The target was elongation factor 1-beta from Nitrososphaerota.

Target sequence: MAKVLMLIRVMPSDETVDLDGLVDKISKGLPEGIELRESKREPIAFGAESLLMAFTMPDEEGHAYALEEYLRSFPEIQEFVTEFVTRI

Starting antibody Fv, with each chain numbered sequentially: VH: QVQLQESGPGLVKPSETLSLTCTVSGGSIRNRFASWIRQPPGKGLEWIGYIVQDIFRDYNPSLKSRVTISVDTAKNQFSLNLNSVTAADTAVYYCARETTEEDGKGIPEPRLGVWGQGTPVTVSS VL: DIVMTQSPLSLPVTPGEPASMSCRSSQSLVRGKGIIGLDWYLQKPGQSPQLLIYLASNRASGVSDRFSGSGSGTNFTLKISRVEAEDVGVYYCMQLYSAVRTFGPGTKVDIK

Modelled complex:
């Protein structure tokens, strides 16, 4: 099946956010058809970290919007940025 | 002009690991598919796999248990490791990077638009 | 895996005449919005492969308008309207409908 990859960088609301726990929460409630394929922590400055997350979804309307609305629902997330979108 | 150059040993002993590096110049590998393809002597092309941003990988299922592709975006390089090689792994190995044709569609699609020259690797005692 | 086949495997041609070759897939390569996950590559003697046609019918930048691609579903055709000596080489189709790419076996084009 044709799929789309979205690479999203997630900035936590503060340094105390449990990033591993956040990954688990995000993974557990994903909208139908969307998979979290991988995530990793990346430093941004002076001990602060962000999450780079790789999501895949069907090449159909609405999945990207659903994912973004889902991520907006997390108070642990201050901001997220879509860094790359591509068909795979 | 983006250029890719494969490097690594041309002779590898059976059961050892084949290690190749692709160096990218004149352009970036960031947010691109970095791919490996091989061609056994006198035969067709075989896709090995790709990596995107050192986070997202897919491999040819027939090689998946033995292959690792890595990327170092700071050095603009990516690599291939193929474990436990046999004579069947003798081939010319190509690296490739996607290019994006400007077609006005919203979501880009990968295409193997830029290829290295290829590097021959022989697996022999 | 999606299996790709090509016919003929060897295609002798005469300069100035048209040529045609086919590629078939074990399943449909049609993606959302009717987009077709099939590319064509040419490998000239002694050279690396080069992209020729993408998404079944779009010529890559710099490719002569003598080349055209067509087809949908499981059957695809590459045509050369007027063969030139520089067209000699092996033509590969590749499916990219799936994240796991597969090449066809190639059609070798030679001058008679």

All structures and binding changes described here were predicted by computer, and none was measured.

## Round 1: light Y97F

Light Y97F was predicted to have no real effect on binding. In CDR-L3, the tyrosine rested against the target's M1, and phenylalanine did the same, suggesting that the hydroxyl contributed little. The starting design remained the template, the best design so far and the basis for the next substitution.

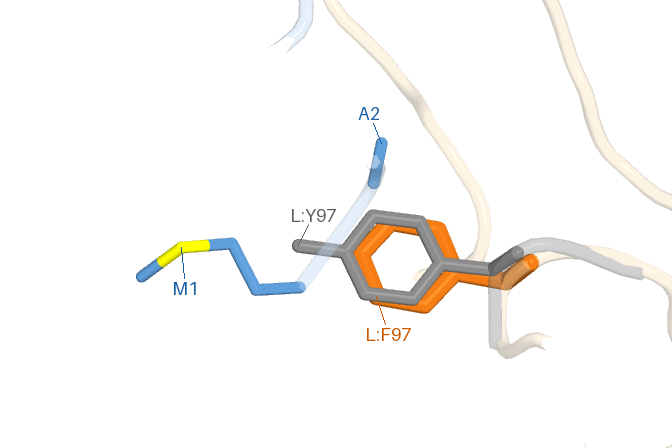
Light Y97F beside target M1 and A2, with the old side chain in gray, the new one in orange and target residues in blue. The close-ups each come from a single predicted structure, whose polar contacts are dashed; only those that persist from model to model count as bonds in the text.

## Round 2: heavy R32H

The heavy R32H variant probably bound about as strongly as the template, according to the model. Arginine and histidine both only grazed the target's F84 from CDR-H1, so little seemed to depend on this side chain. A backbone hydrogen bond from heavy P108 to target T86 disappeared without evident cost. Arginine stayed.

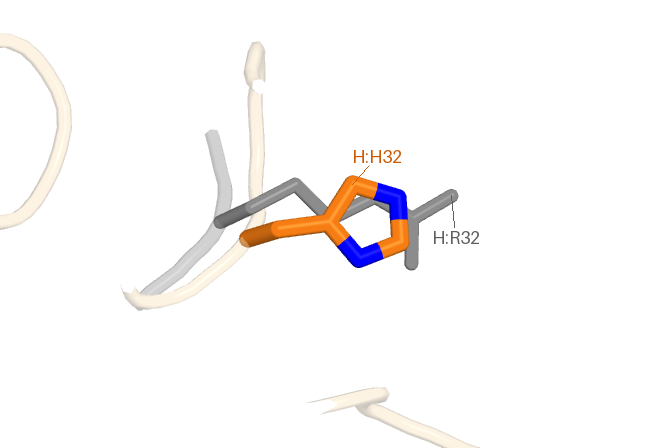
Heavy R32H, with no target residue near enough to be drawn.

## Round 3: heavy D54N

What heavy D54N produced was essentially unaltered predicted binding. The CDR-H2 aspartate had made both a salt bridge and a backbone hydrogen bond with the target's K40. Neutral asparagine kept only the hydrogen bond, which suggested that the charge pairing was dispensable. The template was unchanged.

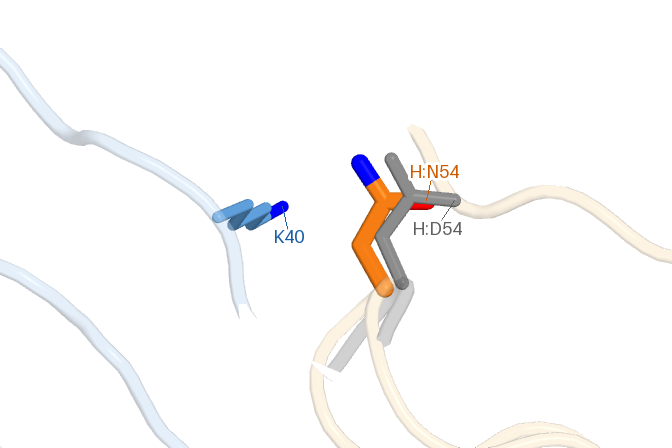
Heavy D54N beside target K40.

## Round 4: heavy I55P

Heavy I55P weakened predicted binding. This CDR-H2 isoleucine had nestled among the target's strands, touching L7, E38, S39, K40, L52, M53 and A54. Proline reached only E38 and K40. Neighboring heavy F56 picked up target A54, but that apparently could not replace the lost hydrophobic contact with the leucines. Isoleucine was retained.

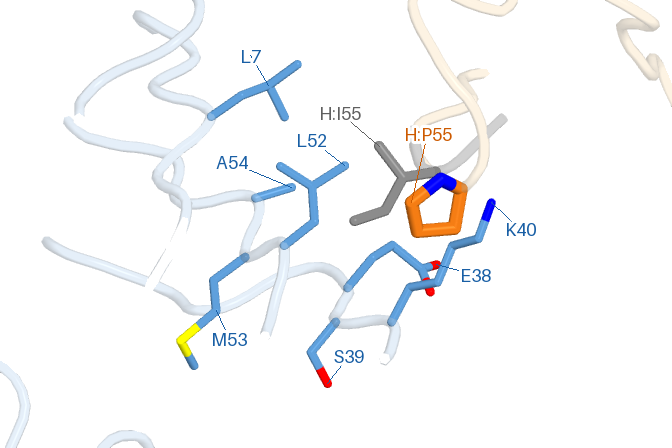
Heavy I55P among target L7, E38, S39, K40, L52, M53 and A54.

## Round 5: heavy P110N

The heavy P110N variant was expected to bind less strongly. The CDR-H3 proline had only brushed the target's T86 and R87, whereas asparagine hydrogen-bonded to T86 and to the backbone of R87. Heavy F33 also gained contact with target F84.

However, heavy V52 lost target L5, and heavy D54 lost its salt bridge to target K40. Proline restricts the backbone, so its value may have been in shaping the loop. The substitution was dropped.

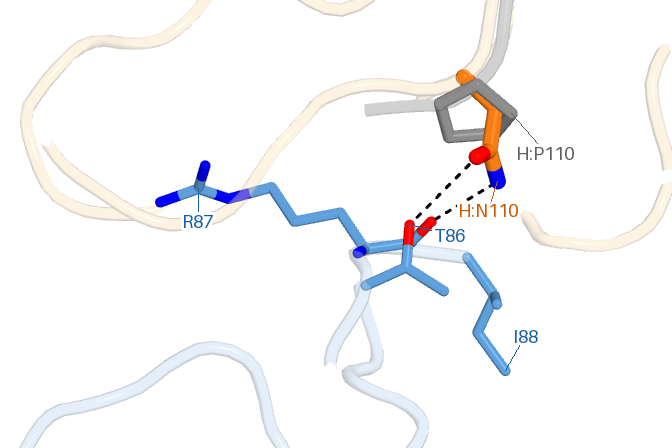
Heavy P110N near target T86, R87 and I88.

## Round 6: heavy P110Y

With heavy P110Y, the predicted result was weaker binding. Tyrosine skimmed the target's T86 and R87 just as proline had, and heavy F33 again gained target F84. These contacts did not explain the decline. That two very different replacements both fared worse supported the idea of a structural role for the proline, which stayed.

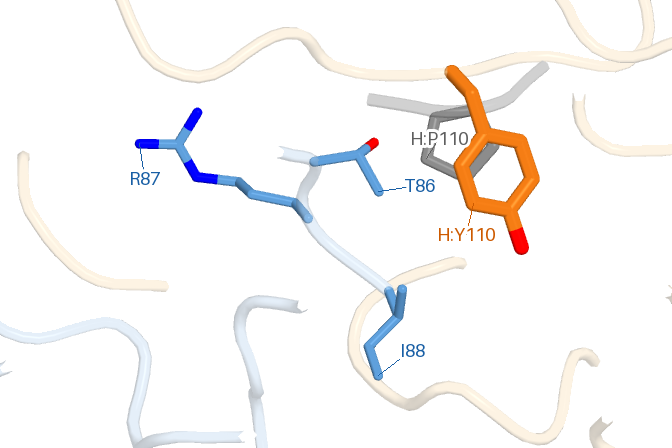
Heavy P110Y near target T86, R87 and I88.

## Round 7: heavy D58E

Heavy D58E improved predicted binding. Both aspartate and glutamate formed a salt bridge from CDR-H2 to the target's R37, and the only other difference noted was that heavy I55 lost contact with target K40. Glutamate is longer by a methylene group and may have met the arginine at a more comfortable distance or angle, although the contacts alone did not show this. The variant became the new template.

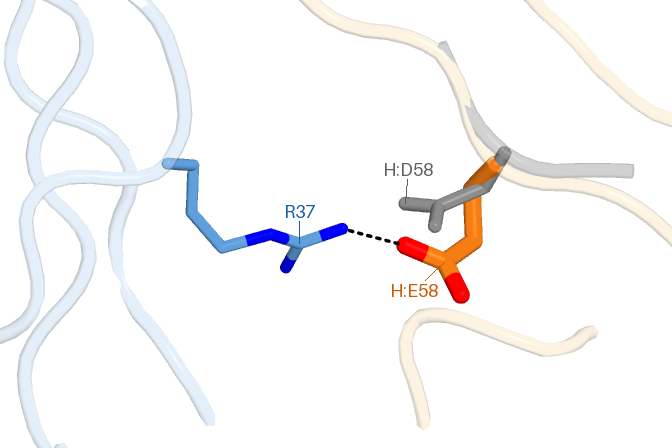
Heavy D58E beside target R37.

## Round 8: heavy P108T

The heavy P108T variant was predicted to bind about as strongly as the new template. The CDR-H3 proline had lain against the target's V85 and T86, with backbone hydrogen bonds to T86 and R87. Threonine kept those bonds, shifted its packing to target F84 and added hydrogen bonds to V85 and T86.

Meanwhile, heavy I107 lost its contact with target V4 and its backbone bond to target R87, and heavy D54 lost its backbone bond to target K40. The gains and losses may have cancelled. Threonine was not adopted.

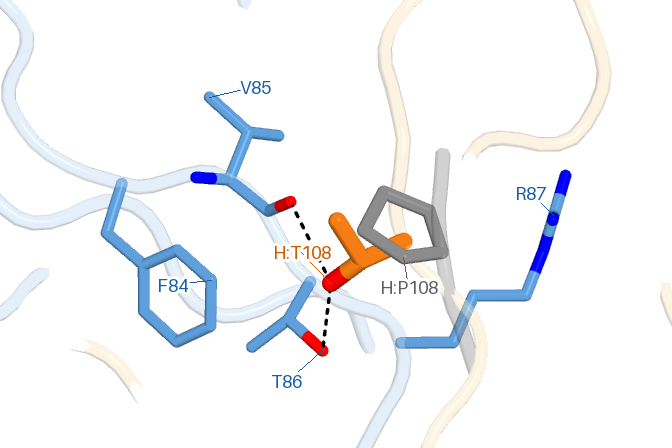
Heavy P108T along target F84, V85, T86 and R87.

## Round 9: light R101Y

What light R101Y produced was much weaker predicted binding. The CDR-L3 arginine had made only glancing contact with the target's I88, and tyrosine made no stable contact with the target at all.

So small a local change hardly explained the drop, but the heavy chain's contacts shifted too. Heavy R30 and N31 engaged target E83, and heavy F33 reached target F84. At the same time, heavy V52, D54 and P108 lost interactions with target L5, K40 and V85, respectively. The arginine may have helped position the binding loops, and it was kept.

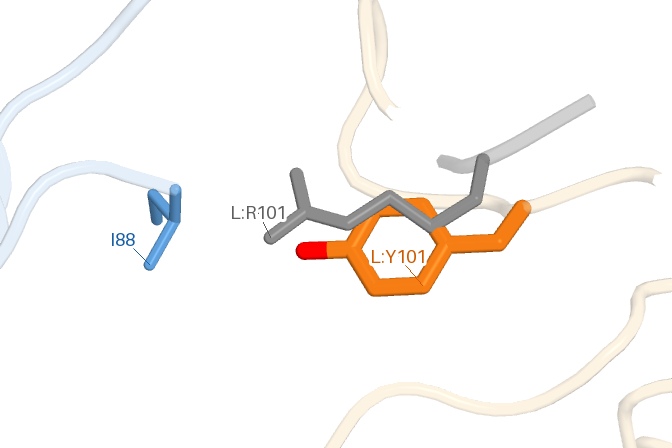
Light R101Y near target I88.

## Round 10: light R31H

Light R31H left predicted binding about the same. In the current template, this CDR-L1 arginine touched the target's A2, D59 and R87, formed a salt bridge with D59 and hydrogen-bonded to the backbones of K3 and I88. It also placed its positive charge close to that of R87.

Histidine kept the A2 and D59 contacts and hydrogen-bonded to D59 and the M1 backbone. Light K33 supplied a replacement salt bridge to target D59, while heavy E109 and P110 took over contact with target M1 from light Y97. This rearranged network appeared to serve about equally well, and the template stood.

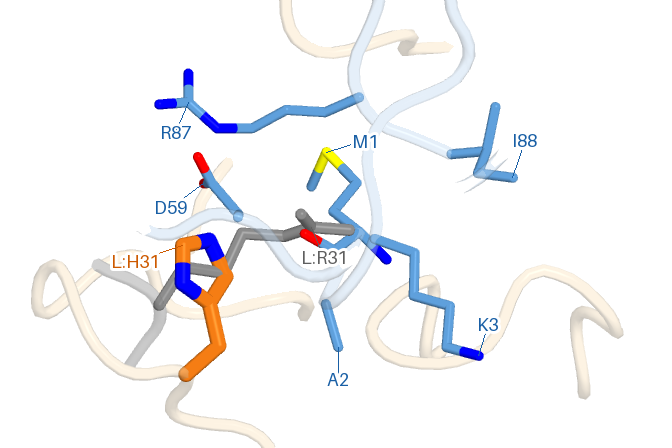
Light R31H among target M1, A2, K3, D59, R87 and I88.

## Round 11: heavy F56N

The heavy F56N variant bound far less strongly in the prediction. The CDR-H2 phenylalanine had spanned the target's L5, R37, T56 and I88, but asparagine retained only L5. A small polar amide was probably a poor stand-in for a broad ring on this largely nonpolar patch. Farther away, heavy D54 and light R31 lost hydrogen bonds to target K40 and K3, respectively, and light I35 lost target R87. Phenylalanine stayed.

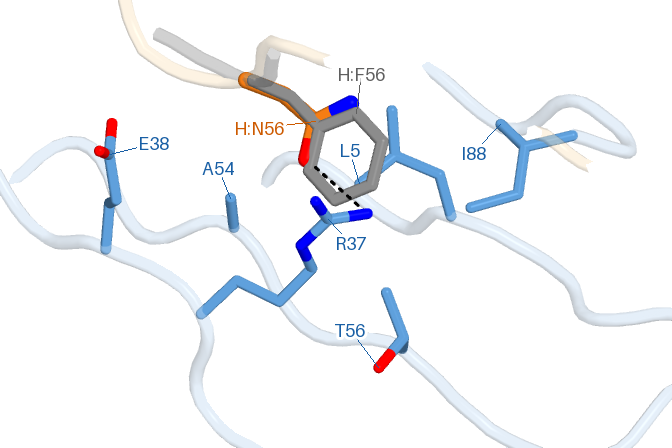
Heavy F56N among target L5, R37, E38, A54, T56 and I88.

## Round 12: heavy F33P

For heavy F33P, the computed outcome was weaker binding. The CDR-H1 ring had covered the target's T86 and I88, while proline made no lasting target contact. Heavy P108 also lost its hold on target V85. The missing aromatic surface was a likely cause, though proline could also have strained the backbone. The substitution was not carried forward.

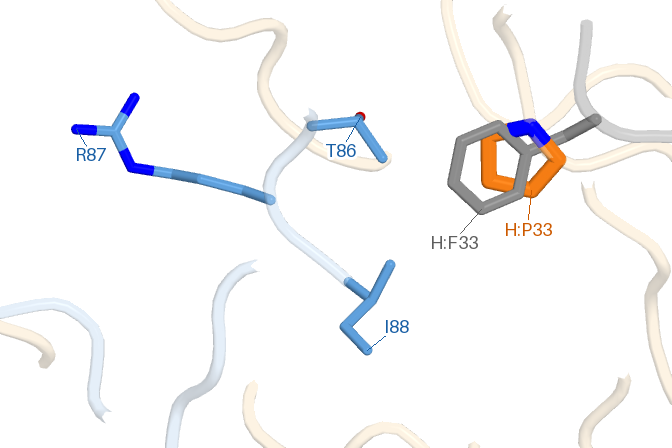
Heavy F33P near target T86, R87 and I88.

## Round 13: heavy I55N

Heavy I55N sharply weakened predicted binding. In this template, isoleucine fitted against the target's L7, E38, S39, L52 and A54. Asparagine, though similar in size, made only faint contacts in the same area. Together with the proline result, this suggested that the site needed a side chain both hydrophobic and long enough to reach the leucines. The template kept its isoleucine.

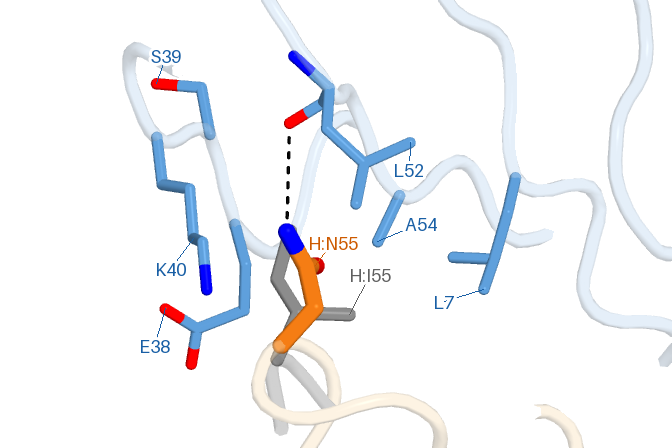
Heavy I55N among target L7, E38, S39, K40, L52 and A54.

## Round 14: heavy F56Q

The heavy F56Q variant was modelled as binding less strongly. Like asparagine, glutamine held on to the target's L5 but gave up R37, T56 and I88. The penalty was milder, perhaps because the longer side chain left the rest of the interface intact. Neither amide reproduced the ring's coverage, and phenylalanine remained.

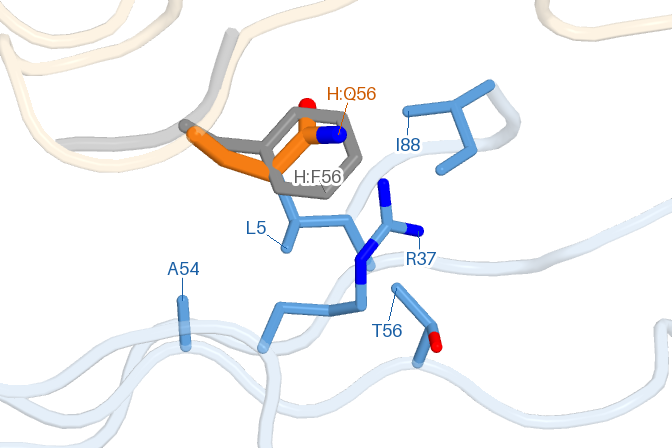
Heavy F56Q among target L5, R37, A54, T56 and I88.

## Round 15: light R31F

What light R31F gave was weaker predicted binding. Of the arginine's target partners, phenylalanine kept only A2, losing the D59 salt bridge and the hydrogen bonds to K3 and I88. Light R101 gained a bond to the backbone of target I88, but heavy P108 lost target V85 and light I35 lost target R87.

Since histidine had been tolerated here, the problem was probably the ring's inability to hydrogen-bond, more than the absence of arginine itself. The template did not change.

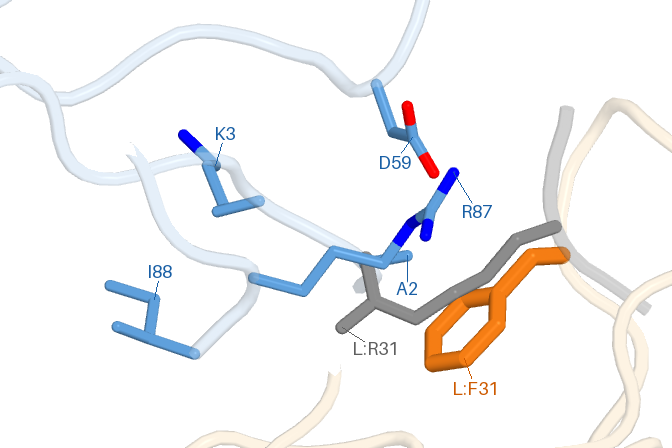
Light R31F among target A2, K3, D59, R87 and I88.

## Round 16: heavy P108F

Heavy P108F strengthened predicted binding. Phenylalanine kept proline's contact with the target's T86 and its backbone hydrogen bonds to T86 and R87. It traded packing against target V85 for a backbone bond to that residue and settled against target F84, which heavy F33 now touched as well. Heavy I107 lost its target V4 contact and its backbone bond to target R87.

Threonine had made similar backbone bonds and reached F84 without a predicted benefit, so the larger aromatic surface plausibly made the difference. This variant became the template.

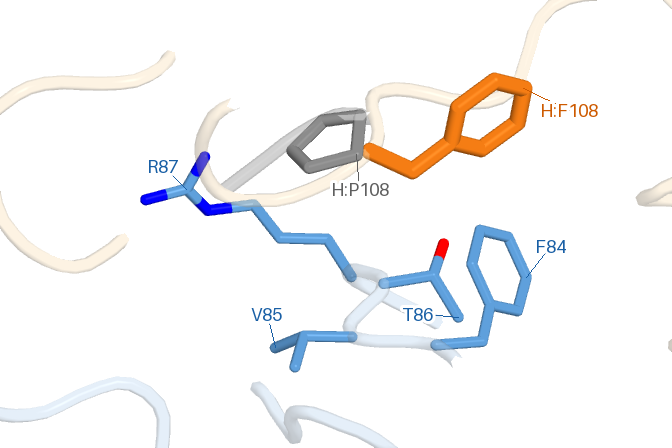
Heavy P108F along target F84, V85, T86 and R87.

## The resulting design

The best design overall carried heavy D58E and heavy P108F, with the light chain unchanged. It was predicted to bind far better than the starting antibody, and its interface was modelled with confidence.

Final sequence: VH: QVQLQESGPGLVKPSETLSLTCTVSGGSIRNRFASWIRQPPGKGLEWIGYIVQDIFREYNPSLKSRVTISVDTAKNQFSLNLNSVTAADTAVYYCARETTEEDGKGIFEPRLGVWGQGTPVTVSS VL: DIVMTQSPLSLPVTPGEPASMSCRSSQSLVRGKGIIGLDWYLQKPGQSPQLLIYLASNRASGVSDRFSGSGSGTNFTLKISRVEAEDVGVYYCMQLYSAVRTFGPGTKVDIK

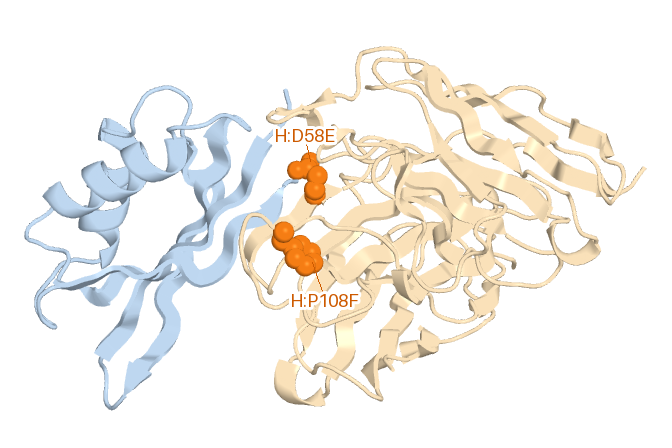
The whole final complex, with the target in pale blue, the antibody in pale orange and the side chains that differ from the start as orange spheres.

## What this target wants from a binder

The predictions favored hydrophobic coverage of the target's strands. That meant isoleucine at heavy 55 against target L7, L52 and A54, and an aromatic ring at heavy 56 across target L5, R37, T56 and I88. Phenylalanines at heavy 33 and 108 shared target F84 and T86, while the CDR-H3 backbone paired with target V85 through R87.

Polar contacts mattered selectively. The predictions preferred glutamate to aspartate at heavy 58, opposite target R37, and a hydrogen-bonding side chain such as arginine or histidine at light 31, near target D59. The charge at heavy 54, the hydroxyl at light 97 and the choice of arginine or histidine at heavy 32 made little difference.

The changes to avoid, by these predictions, were amides at heavy 55 or 56, proline at heavy 33 or 55, and phenylalanine at light 31. Heavy P110 and light R101 were also best left alone, since the replacements tried lowered predicted binding even though both residues made little direct contact with the target.